# Nanobody mutations against an HNH endonuclease

The target is an HNH endonuclease from an unclassified Mesorhizobium, possibly one domain of a longer protein, and the binder is a nanobody. Residues are numbered sequentially along each chain.

Target sequence: MPDTEGKMSPEEQKKAIDWLNRKAPNMVCPACKHSSFAIVEHILTPQIHYGGSIIMGGPNYPQFMVVCNNCSHMLTFSAIASGVIPKDPSDGK

Starting nanobody, the first "current lead": QVQLVESGGGLVQAGGSLRLSCAASGFTISDSYSAWYRQAPGKEREWVAAIYDDDGDTRYADSVKGRFTISRDNAKNTVYLQMNSLKPEDTAVYYCNVWVLSEDGYLHNYWGQGTQVTVSA

Computed backbone of the complex, before any changes:
């Protein structure tokens, strides 16, 4: 699990790098076509739109983010589906 | 300044062995996630092997499992790729690649310039 600041642990960082090595060994930026990237150390979670309200404790979709070093285009990948973090036991209803 | 310098490539007969080295400077190799990639003429670059931080966890592409071994020597700040039972299809330029966490909150990716491995039939 990420720490209290939302940073990936060393093990989560390994899983993100391993996943990219296996799934995207020739990744190019879709905007500028350069192939140099950095990974943001935090896990990001977009807020679900509840008709103008913010509700805590509901479903979430954690993501890890990869940034193009040339043009700053941001790519996100599911942190759960990629296996970087474990599925939340409370993600049911 | 981060630098990666590969060495140890060359010409070898099929069935032979080579050990590639990637000497790192500007960061501590044990704090990084290191990998080897290769690119044959006319082909896309492919991942070969990785070694992850101090726990020594390693991963290999299916095409090299059982023949190649990634390791590191923290005292020499160097990552190695031991390549045994070499085949002509292993002919490629081999690249060292690392991911290093920096104080700016990013894992940065660095590449070496590559070393040629040629395996003759």
């Amino acid at each position: 699990m990420p720490d209290t600041e939302g940073k990936m642990s060393p093990e989560e960082q390994k899983k993100a790098i391993d996943w990219l090595n296996r799934k995207a060994p020739n990744m190019v930026c879709p905007a500028c076509k350069h192939s140099s990237f950095a990974i943001v150390e935090h896990i990001l979670t977009p807020q679900i739109h509840y008709g103008g309200s913010i509700i805590m404790g509901g479903p979430n979709y954690p993501q890890f983010m990869v940034v193009c070093n040339n043009c700053s285009h941001m790519l996100t990948f599911s942190a759960i589906a990629s296996g970087v973090i474990p599925k939340d036991p409370s993600d049911g209803k | 300044q981060v630098q990666l310098v590969e060495s140890g490539g060359g010409l070898v007969q099929a069935g032979g062995s080579l050990r590639l080295s990637c000497a790192a400077s500007g960061f501590t190799i044990s704090d990084s996630y290191s990998a080897w990639y290769r690119q044959a003429p006319g082909k896309e670059r492919e991942w070969v092997a990785a070694i992850y931080d101090d726990d020594g966890d390693t991963r290999y592409a299916d095409s090299v499992k059982g023949r190649f071994t990634i390791s590191r020597d923290n005292a020499k700040n160097t990552v190695y790729l031991q390549m045994n039972s070499l085949k002509p299809e292993d002919t490629a330029v081999y690249y060292c690649n690392v991911w290093v966490l920096s104080e700016d909150g990013y894992l940065h990716n660095y590449w070496g310039q590559g070393t040629q491995v040629t395996v003759s039939a």

Every structure and every change in binding described here is computed by a structure prediction model, not measured in a laboratory.

## p.Trp99Phe

Trp99 sits in the nanobody's CDR3. What happens if p.Trp99Phe keeps an aromatic ring there but makes it smaller?

The mutation is expected to reduce affinity by a wide margin, so the starting design remains the current lead. In that design, Trp99 packs against the target's Ile17, Phe37, Ala38 and Ile39. The model finds no reliable placement for Phe99, so its new contacts can't be read. Probably the smaller ring fills too little of this nonpolar surface.

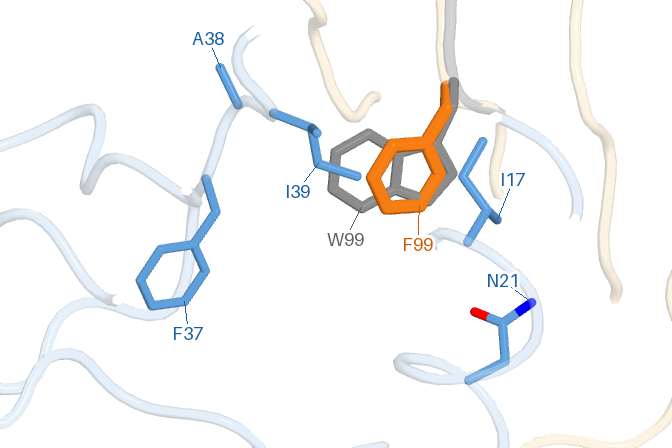
Close-up of p.Trp99Phe laid onto the earlier design's pose, with the old side chain in gray, the new one in orange and target residues including Ile17, Phe37, Ala38 and Ile39 in blue. Throughout, dashed lines are the polar contacts of just the one model drawn; the description keeps to bonds found in a majority of the models.

## p.Tyr33Leu with p.Arg59Lys

This mutant changes CDR1 and CDR2 together: p.Tyr33Leu removes an aromatic ring and its hydroxyl, while p.Arg59Lys keeps a positive charge. Can the nanobody absorb both?

It underperforms the current lead in silico by a large margin and is dropped. Tyr33 originally hydrogen-bonds to the target's Gln13 and to the backbone of Pro10, and packs on Lys14 and Ile17. Arg59 makes only a marginal contact with Asp18. Neither replacement is placed with confidence. Leucine can't make Tyr33's side-chain hydrogen bonds, which may contribute, but the pairing leaves each mutation's share unknown.

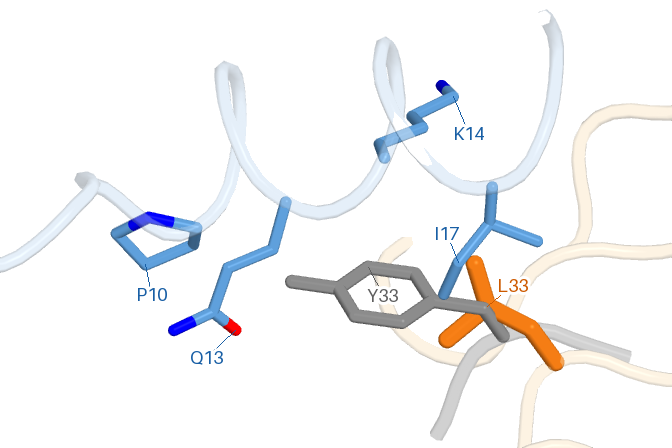
Close-up of p.Tyr33Leu with the target's Pro10, Gln13, Lys14 and Ile17.

## p.Tyr106Ile

Tyr106 lies in CDR3. Would p.Tyr106Ile, which swaps an aromatic side chain for a branched aliphatic one, serve as well?

The modelled interaction gets much weaker, and the current lead is unchanged. Tyr106 packs on the target's Ala38, Val40 and Val67, all nonpolar. Isoleucine is nonpolar too, yet the model can't settle on a pose for it. Greasiness alone therefore seems insufficient, and the broader aromatic ring may matter.

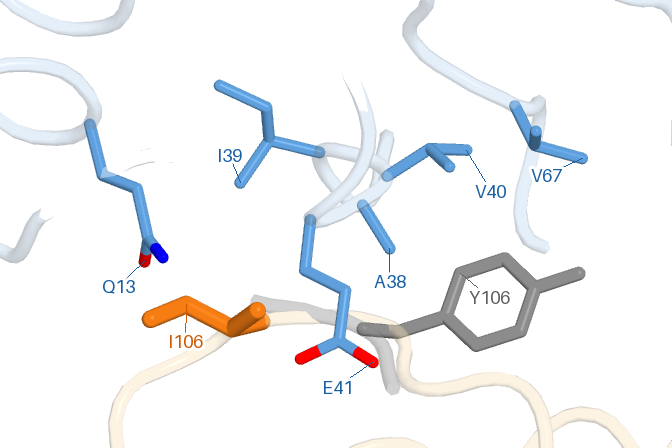
Close-up of p.Tyr106Ile with target residues including Ala38, Val40 and Val67.

## p.Tyr33Asn with p.Leu107Trp

Here p.Tyr33Asn puts a small polar side chain in CDR1, while p.Leu107Trp puts a bulky aromatic one in CDR3. Does the pair work?

This mutant is predicted to impair binding, and neither mutation is kept. In the current lead, Tyr33 bonds to Gln13 and the backbone of Pro10 while packing on Lys14 and Ile17. Leu107 packs on the target's Gln13 and Ile39, and its backbone pairs with that of Ile39. The mutant has no dependable pose, so the cause can't be assigned to either position; losing Tyr33's ring is one plausible factor.

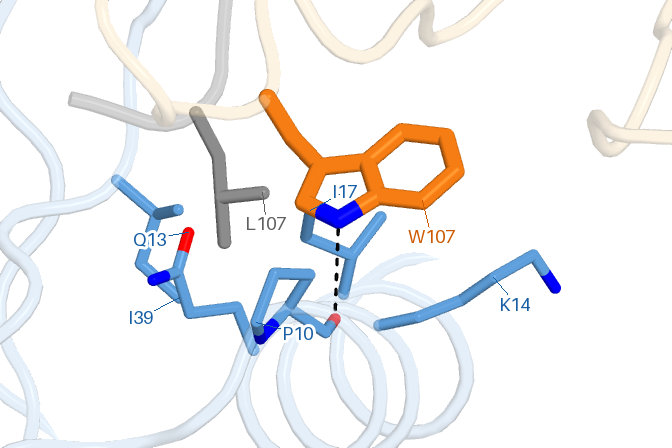
Close-up of p.Leu107Trp with target residues including Gln13, Ile17 and Ile39.

## p.His108Glu

His108 is near the end of CDR3. How does the interface respond when p.His108Glu introduces a negative charge?

The mutation is expected to reduce affinity strongly, leaving the current lead in place. His108 itself only grazes the target's Ala38, and Glu108 has no trustworthy placement. An acidic side chain is probably a poor neighbor for nonpolar Ala38, although so slight an original contact doesn't fully explain so large a loss.

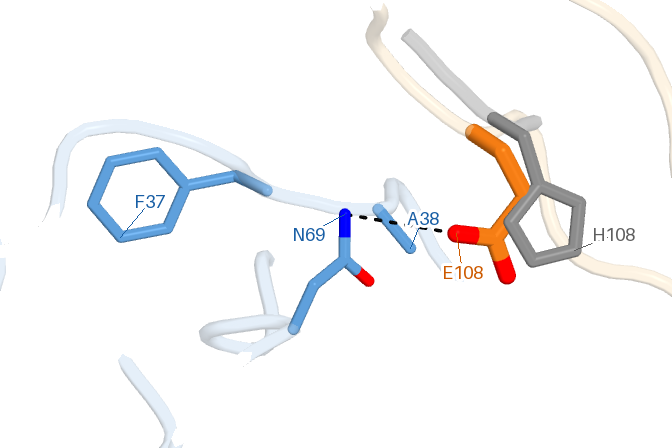
Close-up of p.His108Glu with the target's Phe37, Ala38 and Asn69.

## p.Trp99Ile

Back at position 99 in CDR3, p.Trp99Ile offers a compact aliphatic side chain. Is being nonpolar enough here?

The mutant falls far behind the current lead in silico and is set aside. Trp99's packing on the target's Ile17, Phe37, Ala38 and Ile39 has no readable replacement, because the model isn't sure where the mutant sits. Isoleucine suits a nonpolar surface in character but is much smaller than tryptophan, which likely counts against it.

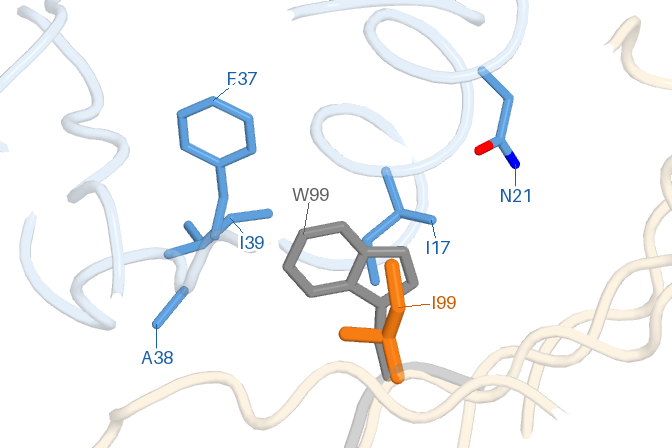
Close-up of p.Trp99Ile laid onto the earlier design's pose, with target residues including Ile17, Phe37, Ala38 and Ile39.

## p.Val100Lys with p.His108Tyr

Both mutations fall in CDR3: p.Val100Lys adds a positive charge, and p.His108Tyr exchanges one aromatic ring for a larger one. What do they do together?

The pair is predicted to improve binding, and both mutations carry forward in a new current lead. Tyr108 now packs on the target's Ala38 and Asn69, where His108 scarcely reached Ala38. Position 100 has no lasting target contact before or after. Elsewhere, Arg45's side chain gains a hydrogen bond to the backbone of Pro25, while Tyr106 loses its packing on Val67. The larger ring at 108 may help, but the mutations aren't tested separately.

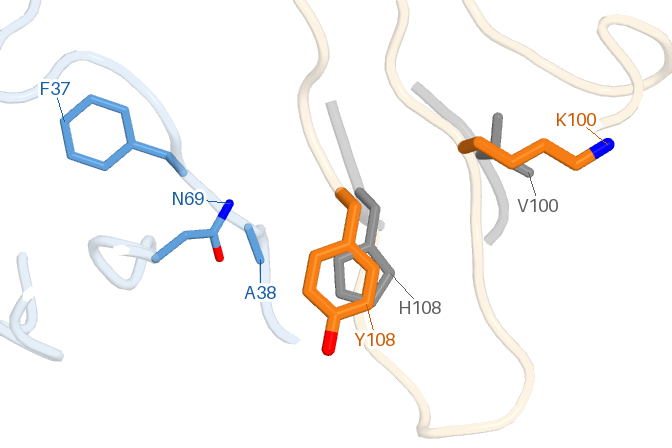
Close-up of p.His108Tyr and p.Val100Lys with the target's Phe37, Ala38 and Asn69.

## p.Trp99Asn

In the new current lead, p.Trp99Asn replaces the CDR3 tryptophan with a small polar amide. Can polarity substitute for bulk?

The modelled interaction gets far weaker, so the lead stands. Trp99 now packs on the target's Leu20 as well as Ile17, Phe37, Ala38 and Ile39. Asn99 can't be placed with confidence. It is both smaller and more polar than tryptophan, a likely mismatch for this largely nonpolar group.

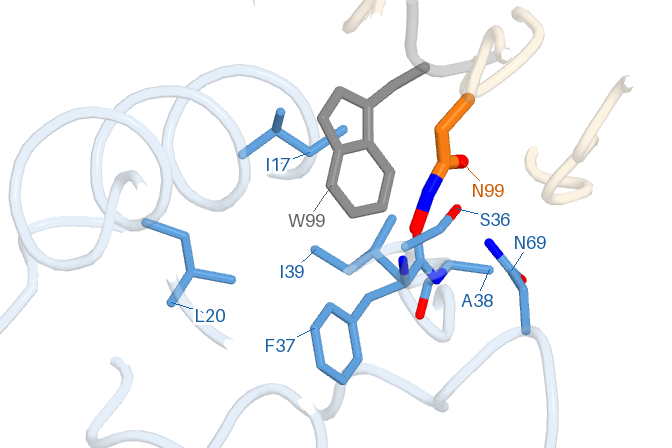
Close-up of p.Trp99Asn with target residues including Ile17, Leu20, Phe37, Ala38 and Ile39.

## p.Leu107Phe

Leu107 is in CDR3. Does p.Leu107Phe, nonpolar but aromatic and larger, fit in its place?

It is expected to reduce affinity greatly, and leucine stays. Leu107 packs on the target's Gln13 and Ile39 and shares a backbone-to-backbone hydrogen bond with Ile39. No confident arrangement emerges for Phe107. The added bulk may be hard to accommodate, since the nonpolar character is retained.

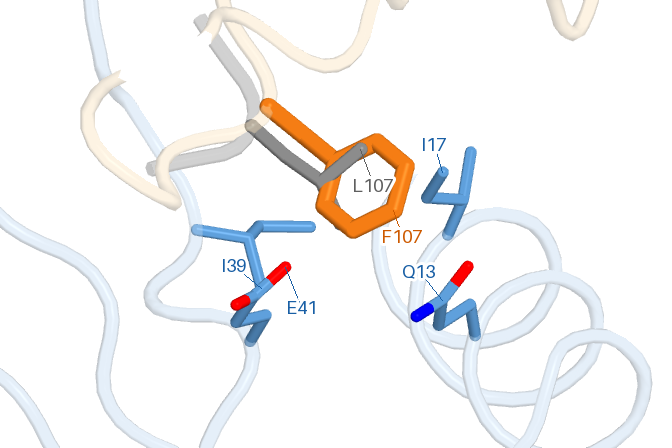
Close-up of p.Leu107Phe with the target's Gln13, Ile17, Ile39 and Glu41.

## p.Leu101Lys

At position 101 in CDR3, p.Leu101Lys trades a nonpolar side chain for a positively charged one. Is that a good exchange?

The mutant outperforms the current lead in silico and becomes the new one, adding Lys101 to Lys100 and Tyr108. Leu101 packs on the target's Glu41; Lys101 only brushes it. Even so, a positive charge near an acidic residue is plausibly favorable. Other contacts shift too: Tyr52 gains packing on Ile17 and a side-chain hydrogen bond to the backbone of Asp18, Asn109's backbone gains a bond to Ser36, and Asp57 loses its packing on Lys14.

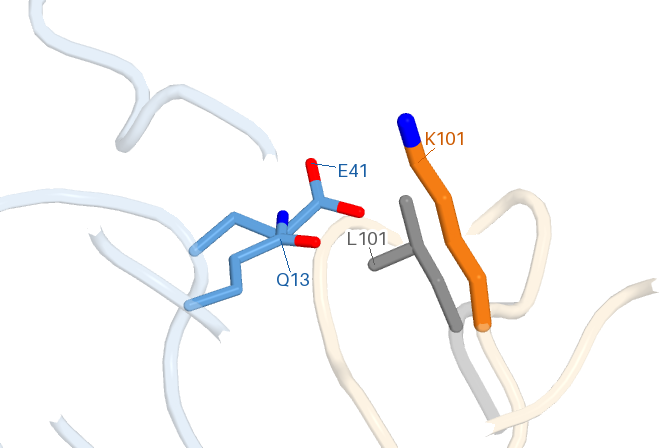
Close-up of p.Leu101Lys with the target's Gln13 and Glu41.

## p.Gly105Lys with p.Leu107Trp

Two CDR3 positions change here: p.Gly105Lys adds a long charged side chain, and p.Leu107Trp adds a large aromatic one. Do they suit the current lead?

The pair is predicted to impair binding severely and isn't adopted. Lys105 packs on the target's Glu41, but Gly105's backbone pairing with Glu41 disappears. Trp107 keeps its backbone bond with Ile39 and gains a hydrogen bond to Gln13 and packing on Ile17, yet loses leucine's packing on Gln13 and Ile39. Lys101 gains a salt bridge with Glu41 and a bond to Gln13, while Tyr33 loses its contacts with Gln13 and Tyr52 its packing on Ile17. New contacts evidently don't guarantee a better prediction, and the two effects can't be separated.

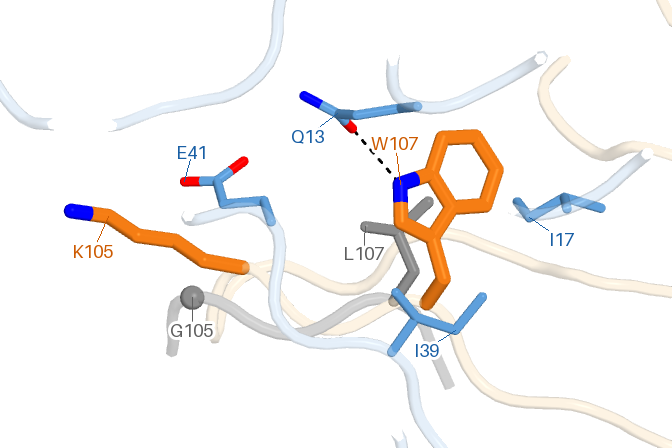
Close-up of p.Leu107Trp and p.Gly105Lys with the target's Gln13, Ile17, Ile39 and Glu41.

## p.Tyr52Ile with p.Tyr106Thr

This mutant removes two tyrosines, through p.Tyr52Ile in CDR2 and p.Tyr106Thr in CDR3. How much do the rings matter?

Affinity is expected to drop sharply, and both tyrosines remain in the lead. Tyr52 packs on the target's Lys14, Ile17 and Asp18, and its side chain hydrogen-bonds to Asn21 and the backbone of Asp18. Tyr106 packs on Ala38 and Val40. Neither replacement has a dependable pose. Both are smaller and lack an aromatic ring, a probable handicap, though the loss can't be divided between them.

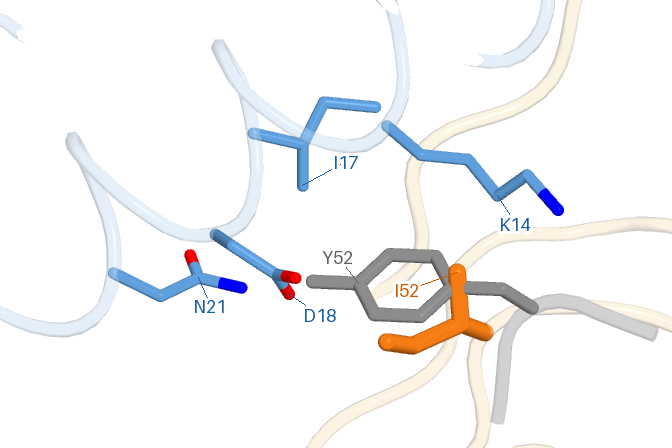
Close-up of p.Tyr52Ile with the target's Lys14, Ile17, Asp18 and Asn21.

## p.Asn109Gln

Asn109 sits at the end of CDR3. What does p.Asn109Gln change by lengthening the side chain while keeping its amide?

The modelled interaction gets stronger, and Gln109 joins the current lead. Both residues pack on the target's Phe37, pair with it backbone to backbone, and use their own backbone to bond Ser36. Gln109 loses a backbone bond to Asn69 but gains a side-chain bond to Phe37's backbone. The longer amide's extra reach is a reasonable explanation.

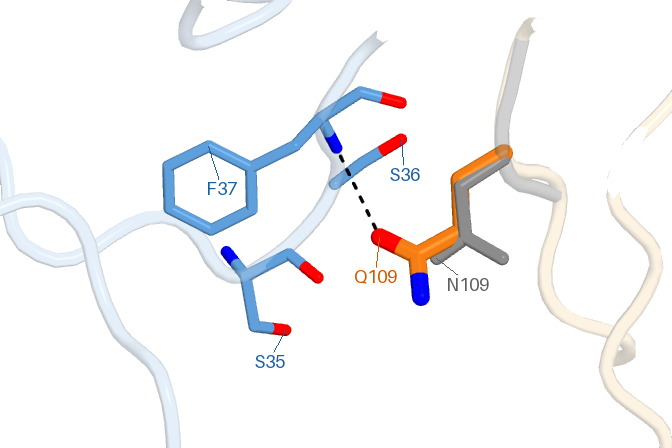
Close-up of p.Asn109Gln with the target's Ser35, Ser36 and Phe37.

## p.Trp99Leu with p.Tyr108Leu

In CDR3, p.Trp99Leu and p.Tyr108Leu turn two aromatic residues into leucines. Can aliphatic side chains do the same work?

The mutant underperforms the current lead in silico by a wide margin. Trp99 packs on the target's Ile17, Leu20, Phe37, Ala38 and Ile39, and Tyr108 on Ala38. The model offers no firm position for either leucine. Reduced size and lost aromaticity are likely problems, but the result doesn't show how much each position contributes.

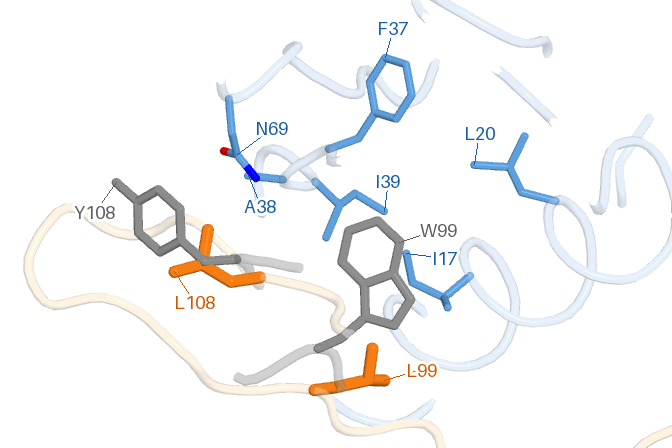
Close-up of p.Trp99Leu and p.Tyr108Leu with target residues including Ile17, Leu20, Phe37, Ala38 and Ile39.

## p.Arg59Trp

Arg59 belongs to CDR2. What follows when p.Arg59Trp replaces its positive charge with a large aromatic ring?

The mutation is predicted to impair binding badly, so arginine stays. In the current lead, Arg59 forms a salt bridge with the target's Asp18; Trp59 has no lasting contact. Tyr52 also loses its packing on Ile17 and its bond to Asp18's backbone, and Tyr37 its packing on Asn21. Tyr33 gains a bond to Pro10's backbone, and Gln109's backbone one to Asn69. Loss of the charge that pairs with Asp18 is the likeliest contributor.

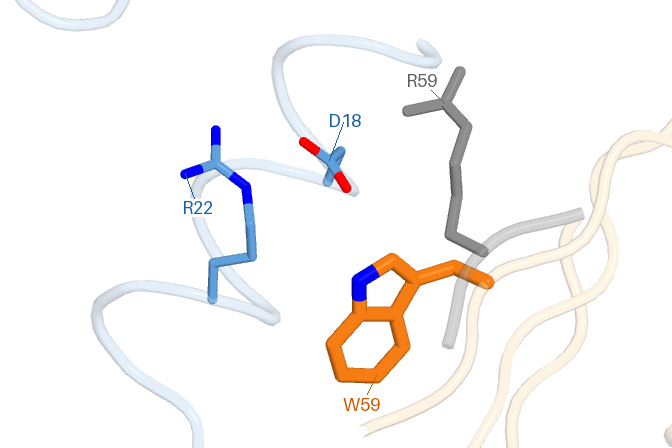
Close-up of p.Arg59Trp with the target's Asp18 and Arg22.

## p.Tyr33Ser with p.Leu107Tyr

Finally, p.Tyr33Ser shrinks a CDR1 side chain while p.Leu107Tyr enlarges one in CDR3. Does the exchange pay?

It is expected to reduce affinity, and the lead is unchanged. Tyr33 bonds to the target's Gln13 and packs on Gln13, Lys14 and Ile17; Ser33 just touches Ile17. Tyr107 keeps the backbone pairing with Ile39 and packs on Gln13 and Ile17, but no longer on Ile39. Around Lys14, Asp55 gains a salt bridge and Asp57 packing, while Asp53 loses its salt bridge and Arg59 brings a like charge close. Tyr52's bond to Asp18's backbone and Gly105's backbone pairing with Glu41 also vanish. Serine's small size probably hurts, but the shares remain unresolved.

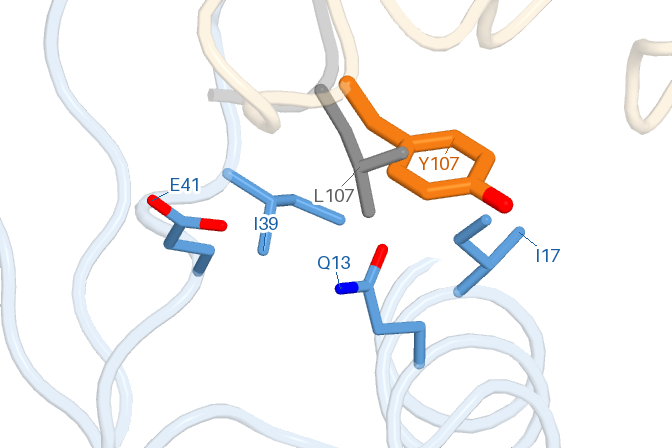
Close-up of p.Leu107Tyr with the target's Gln13, Ile17, Ile39 and Glu41.

## The final lead

The overall best design carries p.Val100Lys, p.Leu101Lys, p.His108Tyr and p.Asn109Gln, and is predicted to bind far better than the starting nanobody.

Final nanobody: QVQLVESGGGLVQAGGSLRLSCAASGFTISDSYSAWYRQAPGKEREWVAAIYDDDGDTRYADSVKGRFTISRDNAKNTVYLQMNSLKPEDTAVYYCNVWKKSEDGYLYQYWGQGTQVTVSA

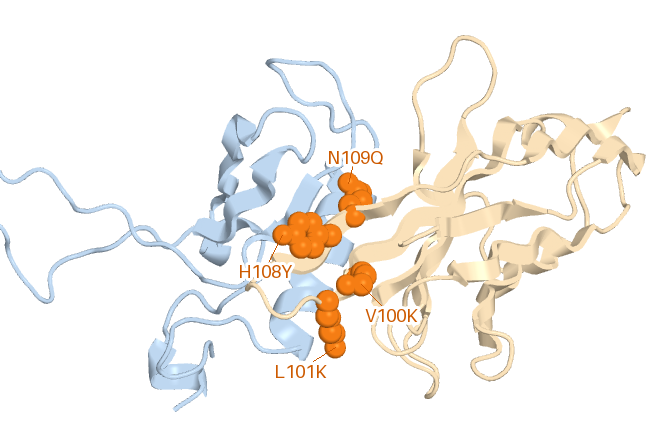
The whole final complex, with the target in pale blue, the binder in pale orange and the side chains that differ from the start as orange spheres.

## What this target wants from a binder

The predictions favor a large aromatic anchor at position 99, against the target's Ile17, Leu20, Phe37, Ala38 and Ile39. Phenylalanine, isoleucine and asparagine each fail there alone, and leucine fails in a pair. Tyrosine is favored at 106, where isoleucine alone does badly. Position 107 favors leucine: phenylalanine alone is much worse, and the pairs containing tryptophan or tyrosine also lose.

Tyrosines at 33 and 52 are worth keeping for their combined packing and hydrogen bonding, though their replacements are tested only in pairs. Arg59 suits Asp18, and tryptophan is a poor substitute. Asp53 and Asp57 form salt bridges with the target's Lys14 in the final model, but neither is mutated here.

Along the end of CDR3, lysine at 101 near Glu41 and glutamine at 109 beside Phe37 each improve the prediction alone. Tyrosine at 108 looks promising beside Ala38, but it arrives with Lys100, so its own benefit is unproven; glutamate there is strongly disfavored. Gly105 is best left alone until a lysine is tried there by itself.

What to avoid, then, is shrinking the aromatic anchors, enlarging Leu107, or placing an acid at 108.